Our target is a fluoroacetyl-CoA-specific thioesterase-like domain-containing protein from bacteria, possibly just one domain of it, with this sequence: MREITIGTAHTSTLKVGEGDTAVALGSGDLRVLGTPAMAALMENAALSAIAPLLDETESSVGISLNITHDRATGIGDSVSATAVVTAVEGRRIDFEISASDSSGTRIGGGTHARFVVNVEKFMSKIEK

And here is our starting design, a 64-residue minibinder: SLMLEFYYVALENDELYRVHDAAQAGRADPAEARRVFEKHRAQLEADFGAHFARVARMFGVDLS

Computed backbone of the complex, before any changes:
């Protein structure tokens, strides 16, 4: 893996559809953006921020996610998740993560950590 | 957690995997863990940075 600089960042965007709702994901019974979908977008932002700095044989896996979901978002609205690298310690990479709706209002945030792995070696022990 | 990070590193190295597997099975052997950690010290320092000493202590190893 190449050097990952503190402040490395990415923003990923999602237009909330039926499949992104709490009811569709099984995390609630309302047709609003599900917390798991917001979390997945935040992880995607973190993954995407560092992916260009990894070798083709490497990937990163999430090892912690500590967030709050602070505001509901309806179907048809767009949400954006931003991840910013805050620390690098060996193969561990820490992020500050946040999400906002199309008006720029914060809907959630917190911290995330990823660990860089060699894909073939990692998968070989998991797949027997 | 540091144990999860160690597990992911151990997936990449058979000797480290055996150390992890033994600890998970309740058959931890700090002397064997020390031997393996000293053998792979340079790589483990690169993989964990400043956290390597804490990783070693999880297996009863005090590196100096």
């Amino acid at each position: 893996m190449r050097e990952i600089t503190i402040g490395t960042a990415h923003t990923s965007t999602l237009k909330v559809g039926e499949g992104d709702t709490a009811v569709a994901l099984g995390s609630g019974d309302l047709r609003v953006l599900g917390t798991p979908a917001m979390a997945a977008l935040m992880e995607n932002a973190a993954l995407s921020a560092i992916a260009p700095l990894l070798d083709e044989t490497e990937s990163s896996v999430g090892i912690s996610l500590n967030i709050t979901h602070d505001r509901a978002t309806g179907i048809g609205d767009s949400v954006s998740a931003t991840a910013v690298v805050t620390a690098v310690e060996g193969r561990r990479i820490d992020f500050e993560i946040s999400a906002s709706d199309s008006s720029g209002t914060r809907i959630g945030g917190g911290t995330h950590a990823r660990f860089v792995v060699n894909v073939e070696k990692f998968m070989s022990k998991i797949e027997k | 957690s540091l144990m999860l990070e160690f597990y992911y590193v151990a997936l990449e190295n058979d000797e480290l995997y055996r150390v992890h597997d033994a600890a998970q099975a309740g058959r931890a052997d700090p002397a064997e863990a020390r031997r393996v950690f000293e053998k792979h010290r340079a790589q483990l320092e690169a993989d964990f940075g400043a956290h390597f000493a804490r990783v070693a202590r999880m297996f009863g190893v005090d590196l100096s």

Let's begin with the site. The target's strands offer a hydrophobic patch of Val61, Ile63, Phe115 and Val117. Beside it, Glu89, Gly90, Arg91 and Arg92 form a charged turn, and just past Asn118 a helix presents Lys121, Phe122, Lys125 and Ile126. The binder lays its first helix across the patch, while its third and fourth helices meet the turn. Keep in mind that every structure and outcome here is a model's prediction, unverified by experiment.

Our first mutant, Ala46Ser+Asp47Gln, is likely a major setback. Both positions are in the binder's third helix. Ala46 only grazes the target's Gly90 and Arg91, but Asp47 rests against Arg91, forms a salt bridge with it and hydrogen-bonds to it backbone to backbone. The model cannot place the mutant with confidence. Losing the negative charge is a plausible cause, though the edits come together.

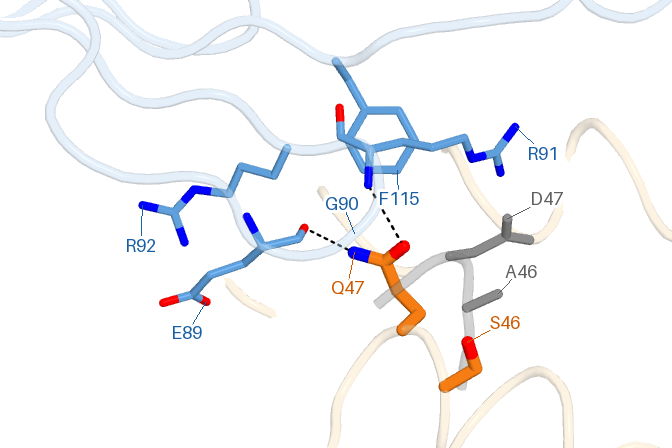
Asp47Gln and Ala46Ser, with old side chains in gray, new ones in orange, and target residues, including Gly90 and Arg91, in blue. Here and below, any dashes link polar atoms that lie close in one sampled model; the discussion ignores those that don't recur across predictions.

Within the starting binder, Asp47Glu alone sharply decreases predicted affinity. Glutamate keeps the charge and adds just one methylene, yet no dependable binding mode emerges. So charge is apparently not enough: the shorter aspartate may be what lets the salt bridge and the backbone hydrogen bond reach the target's Arg91 at once.

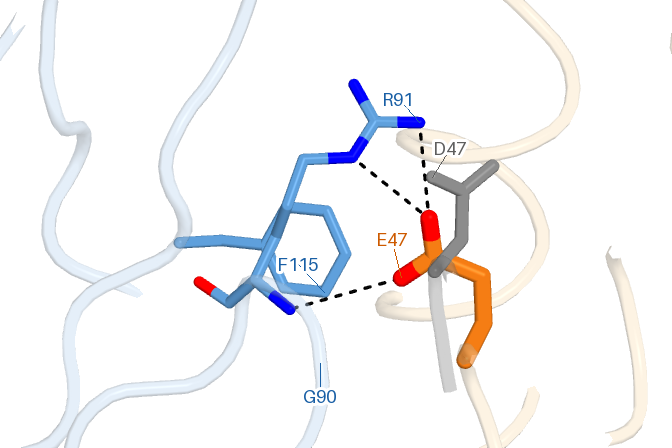
Asp47Glu beside the target's Gly90, Arg91 and Phe115.

Applied to the same design, Glu5Trp+Tyr8Phe+Asp47Leu is predicted to be highly detrimental to binding. In the binder's first helix, Glu5 pairs with the target's Arg92 and lies against Ile63 and Phe115, while Tyr8 spreads over the hydrophobic patch and reaches Phe122. The mutant gives up the tyrosine hydroxyl and the acids facing both arginines, and its placement becomes uncertain. We cannot tell what Tyr8Phe would do alone.

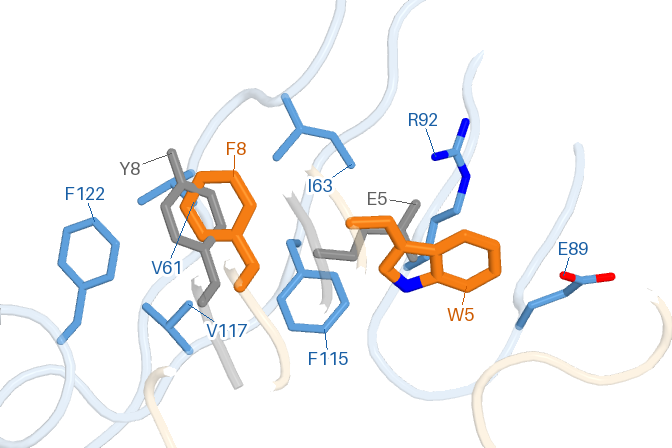
Tyr8Phe and Glu5Trp among the target's Val61, Ile63, Arg92, Phe115 and Phe122.

His51Asp, in the binder's fourth helix, is likely an improvement. The histidine leans on the target's Glu89, whereas the aspartate makes a salt bridge with Arg92. That arginine already pairs with the binder's Glu5, so it now has acidic partners on separate helices, which may steady the binder against the turn. We carry this mutant forward as the best design so far.

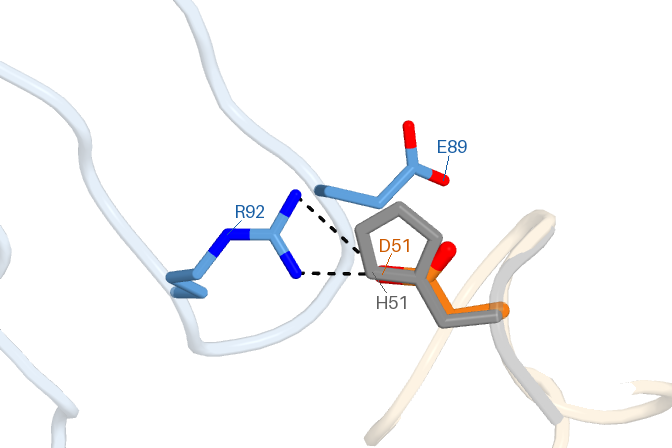
His51Asp with the target's Glu89 and Arg92.

In that new background, Glu12Asp greatly lowers the computed affinity. From the first helix, Glu12 forms a salt bridge with the target's Arg91, hydrogen-bonds to the backbone of Asn118 and touches Lys121. With aspartate, the model finds no convincing complex. Presumably a side chain one carbon shorter cannot span those partners, even with the same charge.

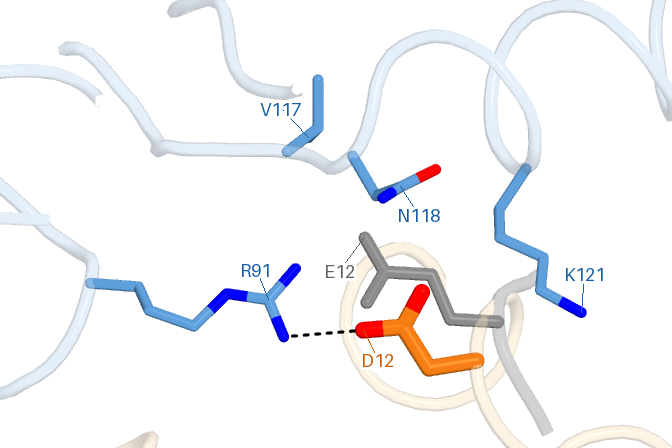
Glu12Asp near the target's Arg91, Asn118 and Lys121.

At the same position, Glu12Phe is predicted to be very harmful to binding, and again there is no reliable structure to inspect. Phenylalanine has size, but it can neither form a salt bridge with the target's Arg91 nor replace the hydrogen bond to Asn118. Taken with the aspartate, this suggests that position 12 needs both reach and a carboxylate.

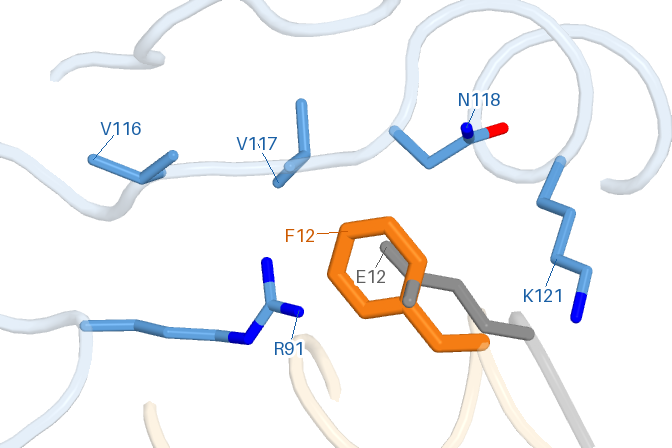
Glu12Phe with the target's Arg91, Val117, Asn118 and Lys121.

Val9Ala+Leu11Glu, also in the first helix, is likely a large step backward. Val9 sits on the target's Phe115, and Leu11 on Phe122 and Lys125. The mutant has no clear position on the target. Glutamate might seem a good partner for that lysine, but it would also put a charge against an aromatic ring, while alanine trims away hydrophobic surface. Either could contribute.

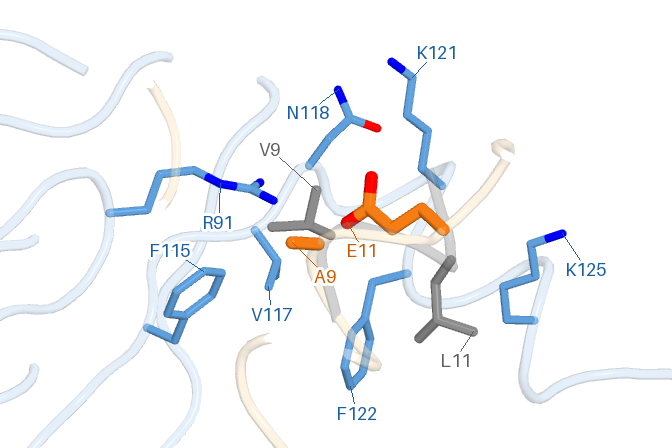
Leu11Glu and Val9Ala alongside the target's Phe115, Phe122 and Lys125.

The Leu11Phe+Arg18Glu change greatly increases the binder's modelled affinity. Phe11 keeps the leucine's contacts with the target's Phe122 and Lys125 and also reaches Ile126, which leucine touches in the starting design but not after His51Asp. Position 18, in the second helix, makes no lasting contact as either residue. The larger ring filling out this surface is thus the likelier explanation, although neither edit is tested alone. Both go into the best design so far.

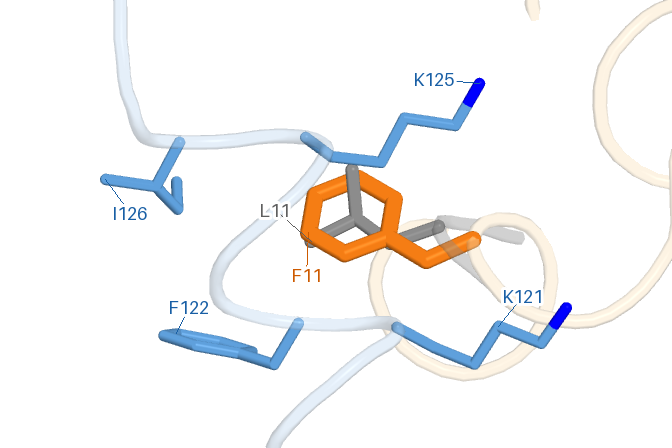
Leu11Phe against the target's Phe122, Lys125 and Ile126.

Applied to this binder, Glu5Phe+Asp47Leu is expected to damage binding severely. Hydrophobic side chains replace the acids that pair with the target's Arg92 and Arg91, and the model no longer settles on a complex. Although the hydrophobic patch is close by, extra nonpolar surface seems a poor substitute for those salt bridges.

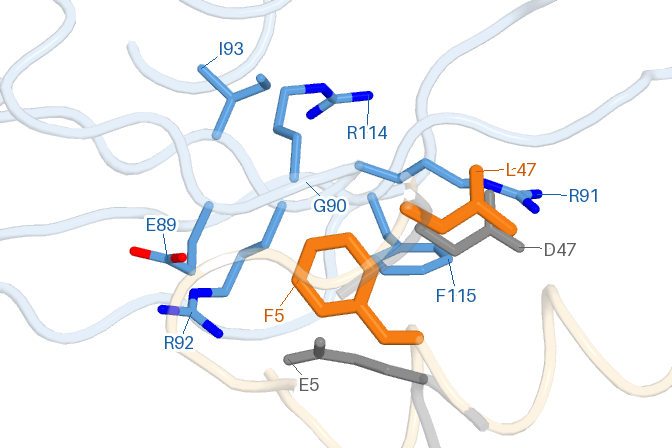
Asp47Leu and Glu5Phe, laid onto the earlier design's pose, near the target's Arg91, Arg92 and Phe115.

Phe11Ile+Phe48Leu is likely a setback. Ile11 still meets the target's Phe122 and Lys125 but misses Ile126. In the third helix, Phe48 by now only brushes Glu89, Gly90 and Phe115, and leucine drops the touch on Phe115. Elsewhere, the binder's Glu5 leaves Ile63, its Glu12 settles against Asn118, and its Asp14 gains a salt bridge with Lys125. The result fits the idea that reaching Ile126 matters, but we cannot separate the edits.

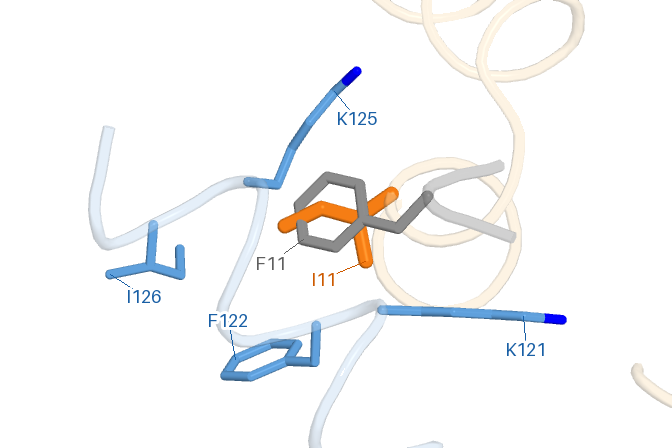
Phe11Ile facing the target's Phe122, Lys125 and Ile126.

Together, Tyr17Trp+Ala28Ser+Ala46Lys raise the predicted affinity. In the second helix, Trp17 lies against the target's Lys125, as the tyrosine does. Loop position 28 has no stable contact before or after, and Lys46, like alanine, only skims Gly90 and Arg91. A broader ring may cover the lysine better, but the contacts don't explain the gain. All three edits join the best design so far.

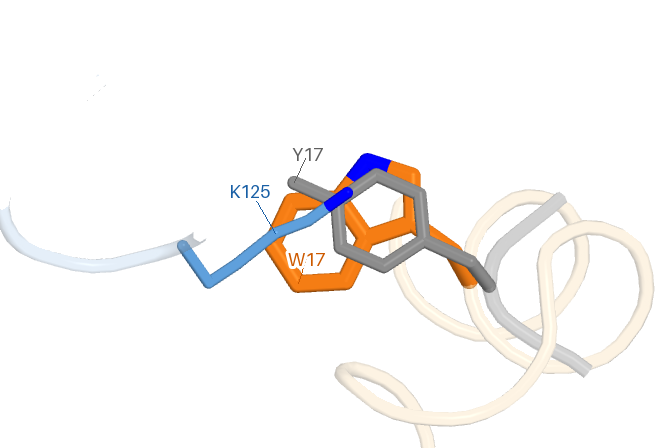
Tyr17Trp next to the target's Lys125.

On that design, Lys46Arg+Asp47Glu is predicted to be strongly detrimental to binding. The first edit swaps one positive residue for another at the edge of the interface, and the second lengthens the acid that holds the target's Arg91. No trustworthy arrangement results. Since Asp47Glu does the same by itself in the starting design, it is our main suspect.

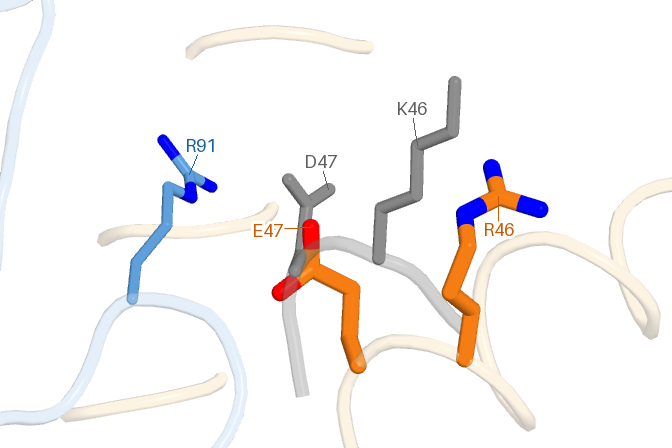
Asp47Glu and Lys46Arg around the target's Arg91.

Val9Ala+Ala50His is probably a loss. Ala50, in the binder's loop between the third and fourth helices, hydrogen-bonds through its backbone to the target's Glu89. Histidine keeps that bond and adds side-chain hydrogen bonding and packing with the same residue. Meanwhile, Ala9 only grazes Arg91 and Phe115, and the binder's Phe48 gains contact with Phe115. Perhaps losing the valine's hold on that ring outweighs the additions. New contacts alone don't guarantee a better design.

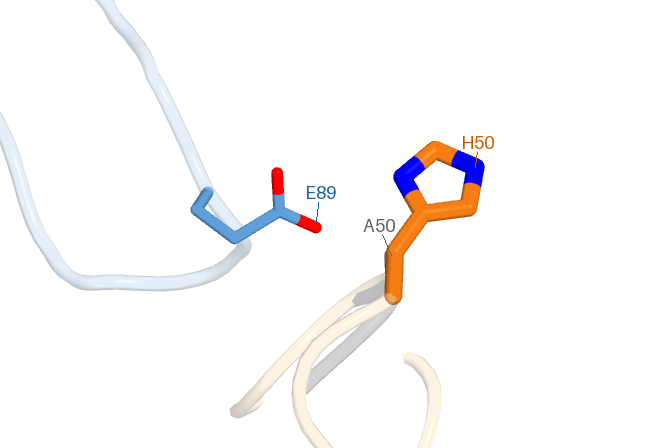
Ala50His beside the target's Glu89.

Within the binder, Glu5Asp+Glu12Lys+Phe48Met steeply reduces the expected affinity, leaving the binding mode unresolved. It shortens the acid facing the target's Arg92, puts a positive charge where Arg91 and Lys121 lie, and replaces a peripheral aromatic ring. The charge reversal looks especially unfavorable given the other position 12 mutants, but it is not isolated here.

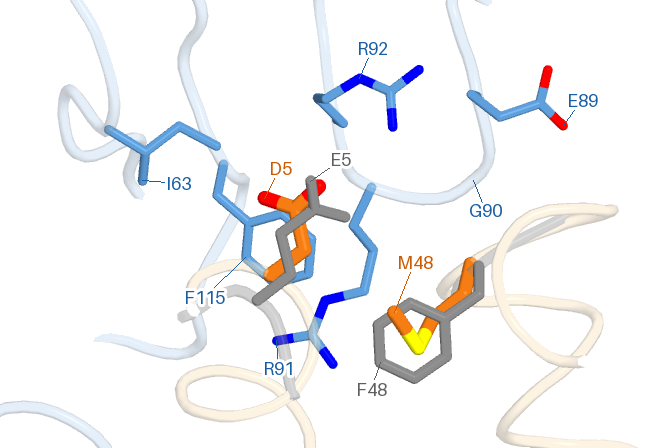
Glu5Asp and Phe48Met, overlaid on the earlier design's pose, with the target's Ile63, Arg92 and Phe115.

Glu5Gln+Phe48His is predicted to be very costly for binding, and here we do have a structure to read. Gln5 still lies against the target's Ile63, Arg92 and Phe115, but the neutral amide makes no salt bridge. His48 stays lightly in touch with Glu89 and Gly90 and loses Phe115. This points to the charge at position 5, though a more polar ring at 48 may share the blame.

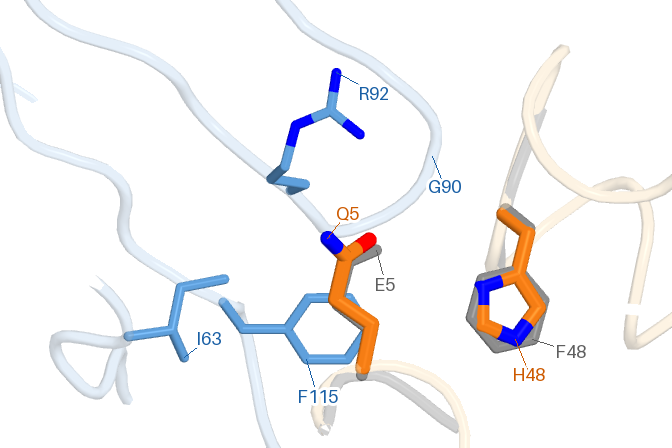
Glu5Gln and Phe48His near the target's Ile63, Gly90, Arg92 and Phe115.

Asp47Gln, now on its own, is likely a serious setback. Glutamine hydrogen-bonds to the backbone of the target's Glu89 and Arg91 and touches Phe115, but the salt bridge and backbone-to-backbone bond with Arg91 are gone. The effects spread: the binder's Glu5 loses Ile63 and Phe115, and its Glu12 loses Lys121, although its Asp14 pairs with Lys125. We can infer that the aspartate helps seat the whole binder.

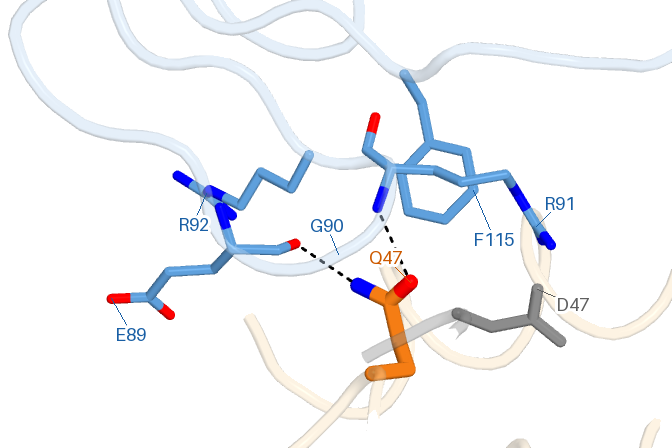
Asp47Gln among the target's Glu89, Arg91 and Phe115.

The Phe48His+Asp51Gln change markedly weakens predicted binding. Asp51, which at this stage touches the target's Glu89 as well as pairing with Arg92, loses its charge, and the model cannot position the mutant securely. That agrees with the benefit of His51Asp. However, both mutants containing Phe48His fare very badly, so we cannot rule out the histidine.

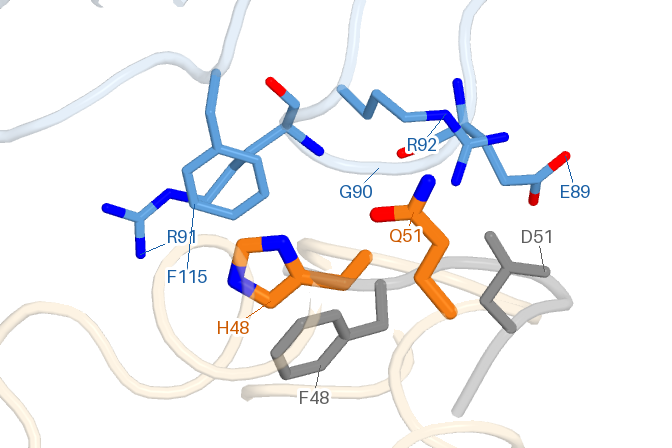
Asp51Gln and Phe48His, superimposed on the earlier design's pose, by the target's Glu89, Arg92 and Phe115.

The best design overall therefore carries Leu11Phe+Tyr17Trp+Arg18Glu+Ala28Ser+Ala46Lys+His51Asp. Its interface is modelled with confidence, and it is predicted to bind far better than the starting design. Here is its sequence: SLMLEFYYVAFENDELWEVHDAAQAGRSDPAEARRVFEKHRAQLEKDFGADFARVARMFGVDLS

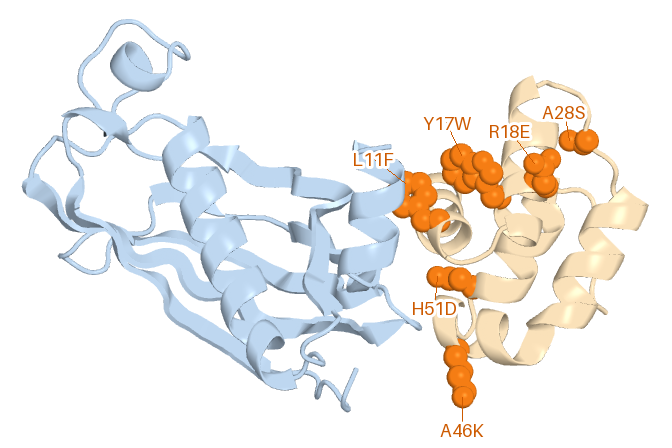
The whole final complex, with the target in pale blue, the binder in pale orange and the side chains that differ from the start as orange spheres.

So what does this target want from a binder? Above all, the predictions favor acids of well-matched length facing its arginines. The target's Arg91 takes a short aspartate at binder position 47 and a longer glutamate at 12, which also reaches the backbone of Asn118. Its Arg92 takes glutamate at 5 and aspartate at 51.

Alongside those charges, the predictions favor hydrophobic cover: the binder's Leu4, Tyr8 and Val9 over the target's strands, and phenylalanine at 11 against Phe122, Lys125 and Ile126. The binder's Trp17 on Lys125 and the backbone of its Ala50 on Glu89 complete the interface, though the gains with Phe11 and Trp17 both come in company with other edits.

What they argue against is neutralizing or reversing those acids, or treating aspartate and glutamate as interchangeable. More tentatively, they also discourage shrinking Val9, putting a smaller or charged residue at 11, and replacing Phe48.